# Minibinder substitutions against a Mor domain protein

The target was the Mor transcription activator domain-containing protein from Lewinellaceae.

Target sequence: MSDYRKHLVDQFENFLAEEYQQYCSRHETPESLQGIITYIVDRNLIPEMNIKKYTILKEFGPVYEGNNHHKTSAVEVLADRYNLSKRTIWGIIKYYSAQADK

Starting minibinder: MSSIIRSVFSFIASALRAYFESDDFNSEEATDLLTFKILSFLHKAAAIGESSDSEEEIQALMDKNYKKFKKDLKKIEKRNS

Backbone model:
């Protein structure tokens, strides 16, 4: 890793840790493990589309079970919930399931 | 800030370092996979914080979470190197 990239990563780490402390102070909330992901989402530190993809993948099983085990119905629910096309939902489920392989 | 919370940010930095050492740094596929693993790590950390009030138990569970994520990052680094 180049000297520039090492510096960038070190600065990013320091900024995040300090800003999280300030974020908690401004919102009058204690620092917590569960609060970190809320902070990251609120500050748009991870692209919203990537968060949607992860959440859709995790929700598919329960939604599928809650919709009489009909995949098309589950996809329609998720498309409406996240304001995405059914085609996009199908793509996420097929692609990330294969890539996650765990 | 507790040492556990600081360690989460140090761990995210380690993940970025592994990603930047990859030849596929700008690959959309590699970025999506890294982002997915970071989200999985953070999701587990949040669940650990919600499930326990014991700092010792939280630390033990987070140590396991760290080890699993490190293994996942090594797989990403090998695939893209």
């Amino acid at each position: 890793m180049s000297d520039y990239r090492k510096h960038l990563v070190d600065q990013f780490e320091n900024f995040l840790a300090e800003e999280y402390q300030q974020y908690c102070s401004r919102h009058e909330t204690p620092e917590s493990l569960q609060g970190i992901i809320t902070y990251i989402v609120d500050r748009n530190l991870i692209p919203e589309m990537n968060i949607k993809k992860y959440t859709i993948l995790k929700e598919f099983g329960p939604v599928y079970e809650g919709n009489n085990h009909h995949k098309t119905s589950a996809v329609e629910v998720l498309a409406d919930r996240y304001n995405l096309s059914k085609r996009t939902i199908w793509g996420i489920i097929k692609y990330y399931s294969a890539q996650a392989d765990k | 800030m507790s040492s556990i919370i600081r360690s989460v940010f140090s761990f995210i930095a380690s993940a970025l370092r592994a990603y930047f050492e990859s030849d596929d740094f700008n690959s959309e596929e590699a970025t999506d996979l890294l982002t997915f693993k970071i989200l999985s790590f953070l999701h587990k950390a949040a669940a650990i914080g919600e499930s326990s009030d014991s700092e010792e138990e939280i630390q033990a569970l987070m140590d396991k979470n760290y080890k699993k994520f490190k293994k996942d990052l090594k797989k990403i680094e090998k695939r893209n190197s």

All structures and binding effects described here were predicted by computation, and none was measured in an experiment.

## The contact faces of helices 1 and 2

The model's output for F9Y, F20Y and R79L was greatly impaired binding. Binder F9 had rested among target L16, A17, Y20 and I36, F20 against target M1, R5 and V9, and R79 had hydrogen-bonded to target Q99. Burying a hydroxyl at position 9 may have been costly, but the variant gave no reliable pose to check.

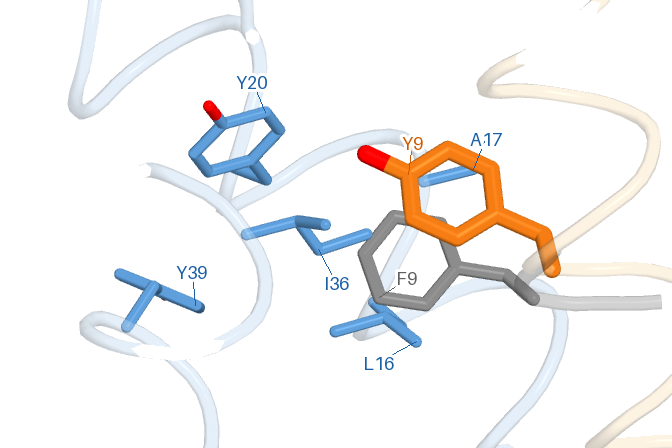
F9Y beside target L16, A17, Y20 and I36, with the old side chain gray, the new one orange and target residues blue. Dashes in these pictures mark polar contacts in a single prediction; the text follows the consensus of the predictions, so the two can differ.

The binder was next altered by E29W and L42W, and its predicted grip loosened sharply. Binder E29 had hydrogen-bonded to target Q99, and L42 had sat against target I37 and I40. Tryptophan may have crowded that aliphatic patch, though the binder could not be placed with confidence.

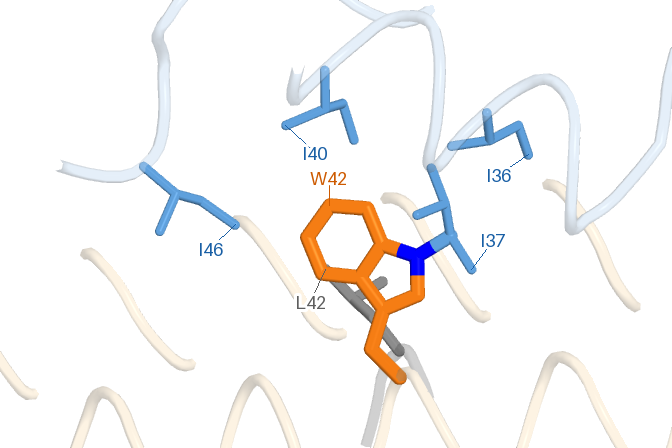
L42W with target I36, I37, I40 and I46.

When it came to F9L, L39I and I58F, modelled binding got far worse. Binder L39 had fitted against target I46, I51 and Y54, while I58 only grazed target L33. With F9 also replaced, two hydrophobic contact sites changed at once, and no dependable pose emerged.

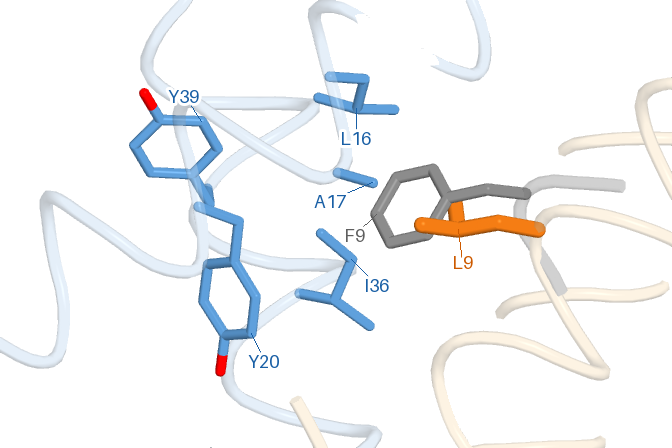
F9L with target L16, A17, Y20 and I36.

There was reason to expect that S2A, F9L and L33F made binding neither appreciably stronger nor weaker. Binder L9 kept target L16, A17 and I36 but lost Y20, and the other two sites were peripheral. Leucine thus seemed tolerable here, which cast suspicion on L39I or I58F in the previous variant. The starting sequence remained the working design.

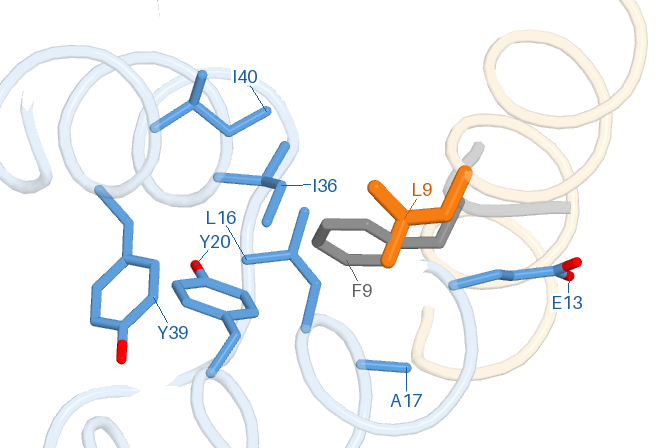
F9L among target L16, A17, Y20, I36 and I40.

For E21D with G49K, the model returned severely impaired binding. Binder E21 had touched target M1, and the loop residue G49 lay just within reach of target L33 and Q34. The loop may have needed glycine's small size, but there was no trustworthy pose to inspect.

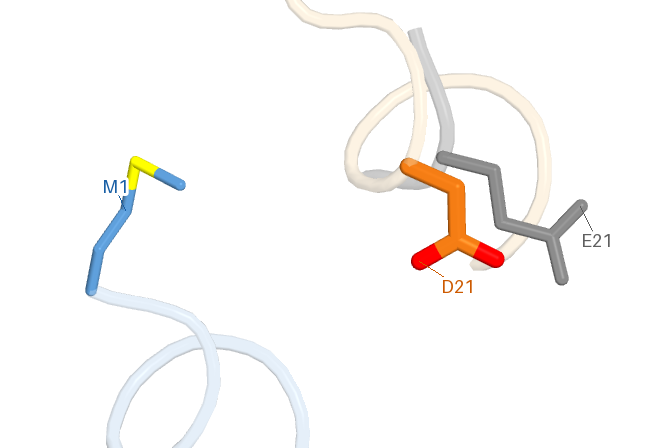
E21D beside target M1.

## Around target Y54 and L33

Substituting F25E, T35Y and S40D tightened the binder's predicted grip. Where T35 had reached only target N50, Y35 also covered I46 and P47, a nonpolar surface suited to a ring. Binder D40 stayed against target Y54, adding a hydrogen bond to it and a salt bridge to target K58. Binder E25 made no lasting contact, so the helix 2 pair offered the likelier explanation. All three entered the working design.

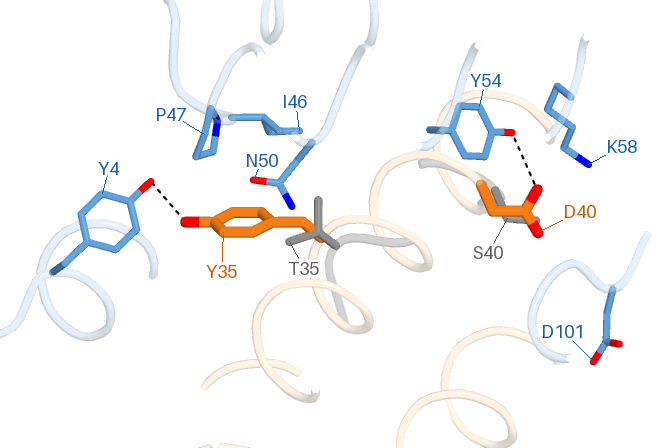
T35Y and S40D with target I46, P47, N50, Y54 and K58.

As for I4L with I5A, computed binding got much worse. Binder I4 had leaned on target L33, and I5 on target Y20, S32, L33 and I36. Alanine probably left that space underfilled, although the variant's placement was uncertain.

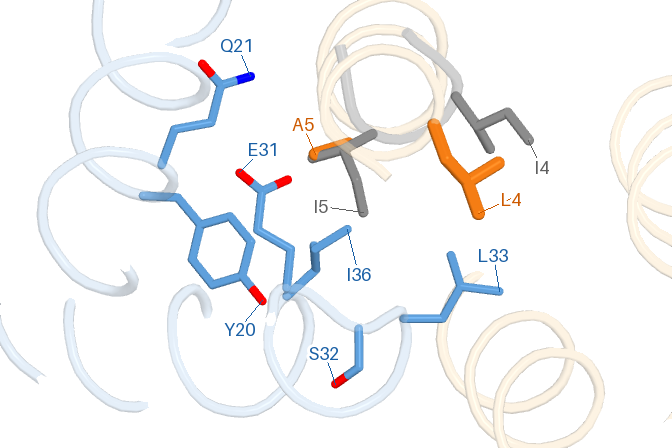
I5A and I4L with target Y20, S32, L33 and I36.

D23P, H43I and Q59I together were expected to make binding stronger. Binder H43 had only brushed target I37 and Y54, whereas I43 settled against both, as suits a nonpolar side chain. Positions 23 and 59 made no persistent target contact, though indirect effects were possible. Binder E28 also gained a salt bridge to target K53. All three substitutions were carried forward.

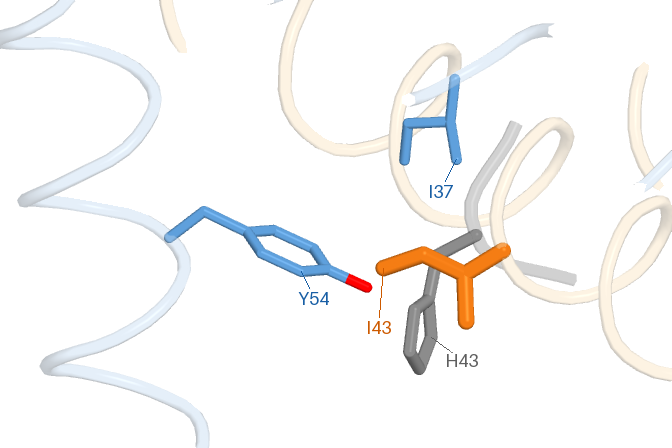
H43I with target I37 and Y54.

The prediction for I4L with F41L was heavily impaired binding. Binder L4 nearly lost the contact I4 had made with target L33, and binder I43 left target I37. Position 41 had no steady target contact either way, so any harm from F41L presumably came through the binder's own fold.

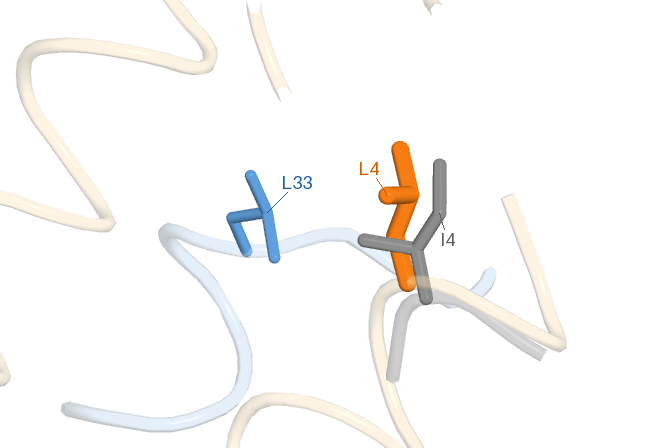
I4L beside target L33.

The binder was then given I5A, E25D and I58Y, and its modelled grip slackened greatly. No convincing pose remained. Binder I5 had nestled against target Y20 and I36, E25 had by then formed a salt bridge with target R5, and I58 was marginal. This second loss with I5A suggested, without isolating it, that alanine was too small.

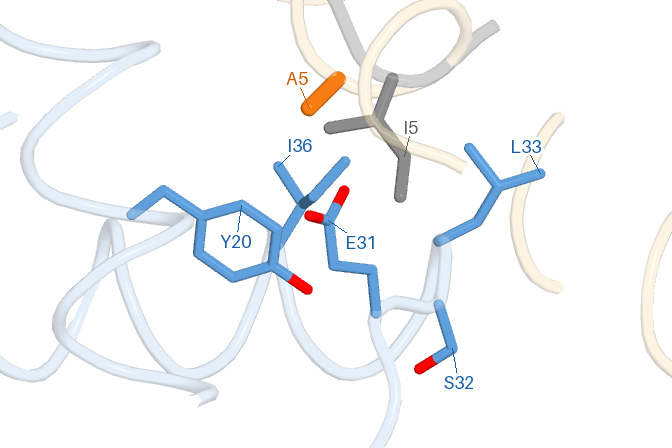
I5A with target Y20, E31, S32 and I36.

## Along helix 1 and the loop beyond it

With I12L, R17K and A45E, predicted binding got far worse. Binder L12 still met target F12, and K17 kept the salt bridge to target E13 but lost V9. Binder E45 put a charge near hydrophobic target L33, and binder F9 lost target Y39 and I40. These modest changes did not clearly explain so large a drop.

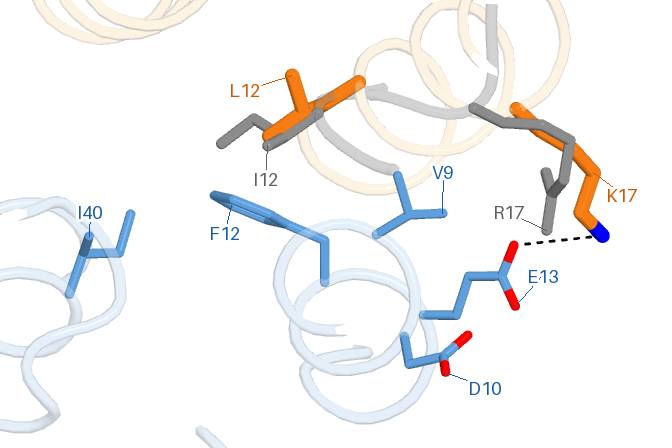
R17K and I12L with target V9, F12 and E13.

There was reason to expect stronger binding from R17S, E25M and A29E's reverse, E29A. Binder S17 exchanged arginine's contacts with target V9 and E13 for a hydrogen bond to target R5. Binder M25 gave up the salt bridge to R5, which binder E21 took over, and A29 stayed against target Y95 without the former hydrogen bond. Shedding long charged side chains may have eased the fit. This became the working design.

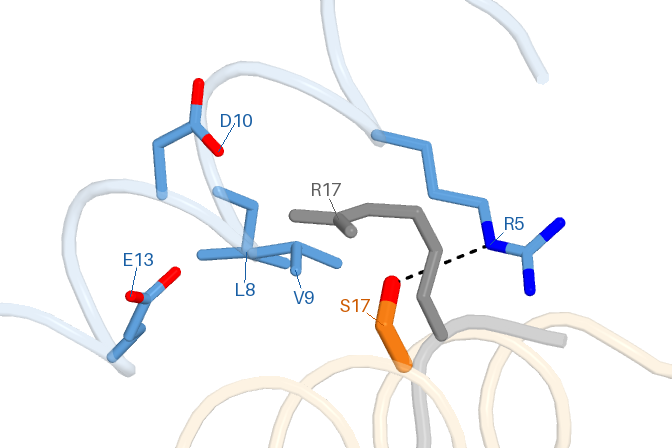
R17S with target R5, V9 and E13.

Model output for I5W, L33W and G49L showed strongly impaired binding. Binder W5 and L49 both pressed on target L33, and binder W33 added target Q99. Meanwhile binder I4 lost target L33 and binder V8 lost target I36, so the added bulk may have displaced neighbours that already fitted.

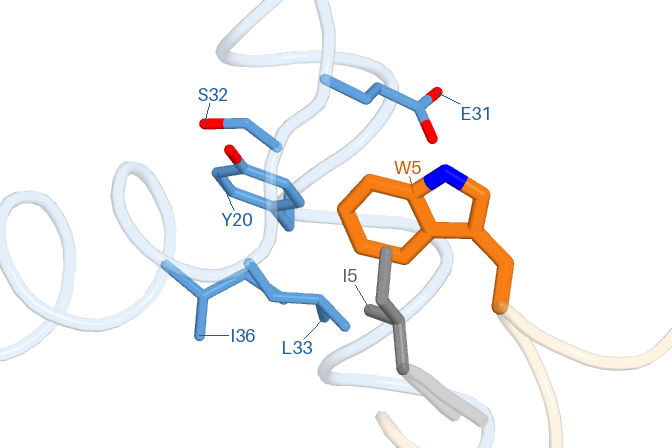
I5W with target Y20, E31, S32, L33 and I36, the old binder laid onto the new pose.

Two positions were reverted by S17R and A29E, and the predicted grip loosened. Binder R17 formed a salt bridge with target D10, and E29 regained its hydrogen bond to target Y95. However, target R5 lost its contacts with binder positions 17 and 21. New polar contacts evidently did not guarantee a gain.

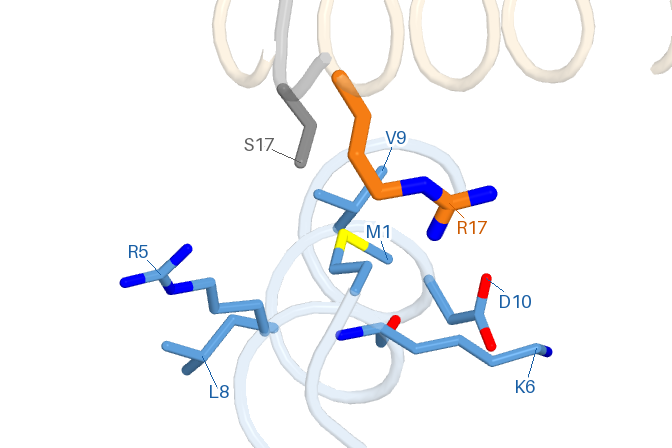
S17R with target M1, R5, K6 and D10.

When it came to L16I, S17R and M25E, computed binding got worse. Binder I16 lost leucine's light touch on target F12, and R17 again traded target R5 for D10. Binder E25 restored its salt bridge to R5 without rescuing the variant. Arginine at 17, shared with the previous variant, was the natural suspect.

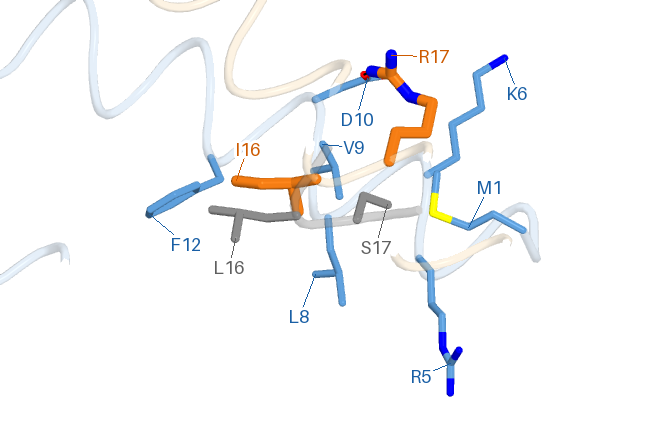
S17R and L16I with target M1, R5, V9, D10 and F12.

## The middle of helix 2 and the edge near target R5

R6I, D40N and I58T were expected to make binding weaker. Binder I6 lost arginine's salt bridge to target E13 and hydrogen bond to N14. Binder N40 kept its hydrogen bond to target Y54 but, being neutral, lost the salt bridge to K58. Either missing charge pair could have mattered, while binder position 58 remained peripheral.

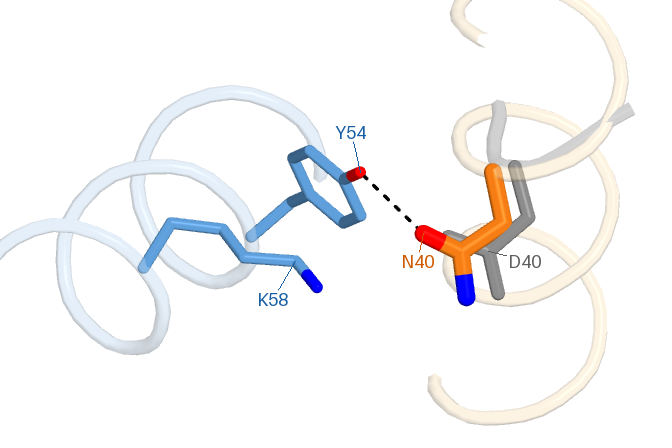
D40N with target Y54 and K58.

For S17Q, Y35S and F36I, the model reported greatly impaired binding. Binder S35 kept target N50 but uncovered I46 and P47, and binder I36 no longer reached target Y54 or L57. Binder Q17 lost the hydrogen bond to target R5. Removing adjacent rings plausibly stripped away much of helix 2's hydrophobic contact.

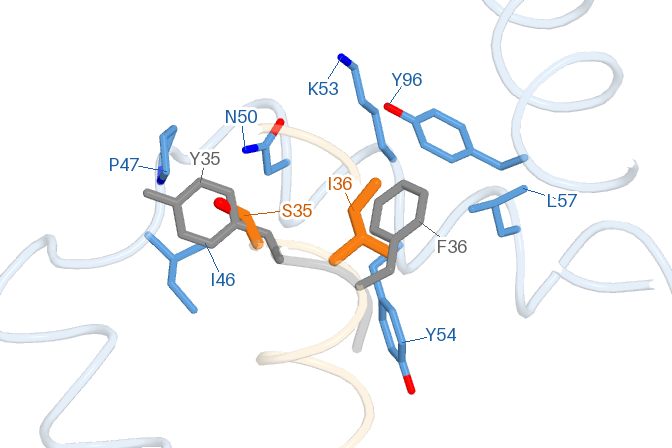
F36I and Y35S with target I46, P47, N50, Y54 and L57.

The binder was altered by E21D and I48K, and its predicted grip tightened. Binder D21 lost the salt bridge to target R5, and K48 had no steady target partner, so the local contacts did not explain the gain. Farther off, binder M1 settled against target A17, Q21 and E31. Both substitutions were kept. The earlier loss with E21D may therefore have come from G49K, although the surrounding sequence differed.

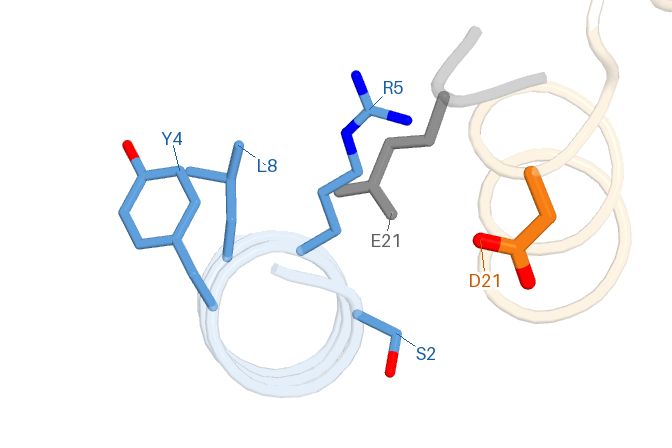
E21D with target S2, Y4, R5 and L8.

## The interface as a whole

That last variant was the best overall, predicted to bind far better than the start. It carried R17S, E21D, D23P, F25M, E29A, T35Y, S40D, H43I, I48K and Q59I.

Final sequence: MSSIIRSVFSFIASALSAYFDSPDMNSEAATDLLYFKILDFLIKAAAKGESSDSEEEIIALMDKNYKKFKKDLKKIEKRNS

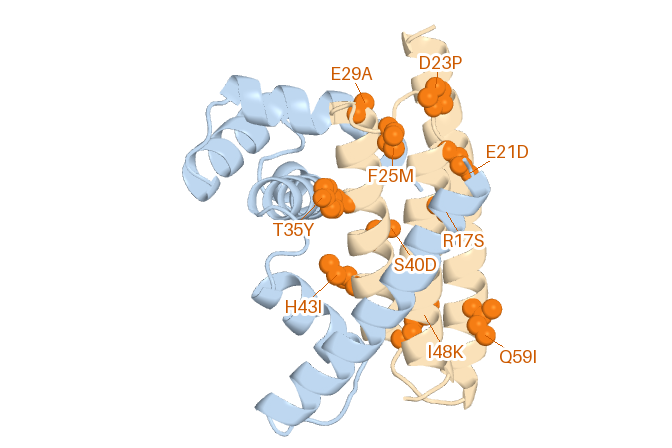
The final complex, with the target pale blue, the binder pale orange and side chains that differ from the start as orange spheres.

Because substitutions always came in groups, the preferences at single positions remained inferences. On binder helix 1, the predictions favored isoleucine at 4 and 5, near target L33 and I36, and phenylalanine at 9 against target L16, A17 and Y20, with leucine apparently tolerated. They also favored keeping R6 near target E13 and N14, F20 against target R5 and V9, and a small serine at 17.

On helix 2, they favored aromatic rings at 35, over target I46 and P47, and at 36, against target Y54 and L57. Aliphatic binder residues L39, L42 and I43 covered target I37, I46, I51 and Y54. Acidic side chains suited the neighbouring lysines, with binder D40 paired to target K58, and binder E28 and D32 to target K53.

The predictions went against variants that put alanine or tryptophan at binder position 5, enlarged L42, replaced G49, lengthened S17, removed the rings at 35 and 36, or neutralized R6 and D40. Overall, they favored hydrophobic side chains sized to their sites and bordered by complementary charges, while extra bulk or an extra salt bridge was no assurance of improvement.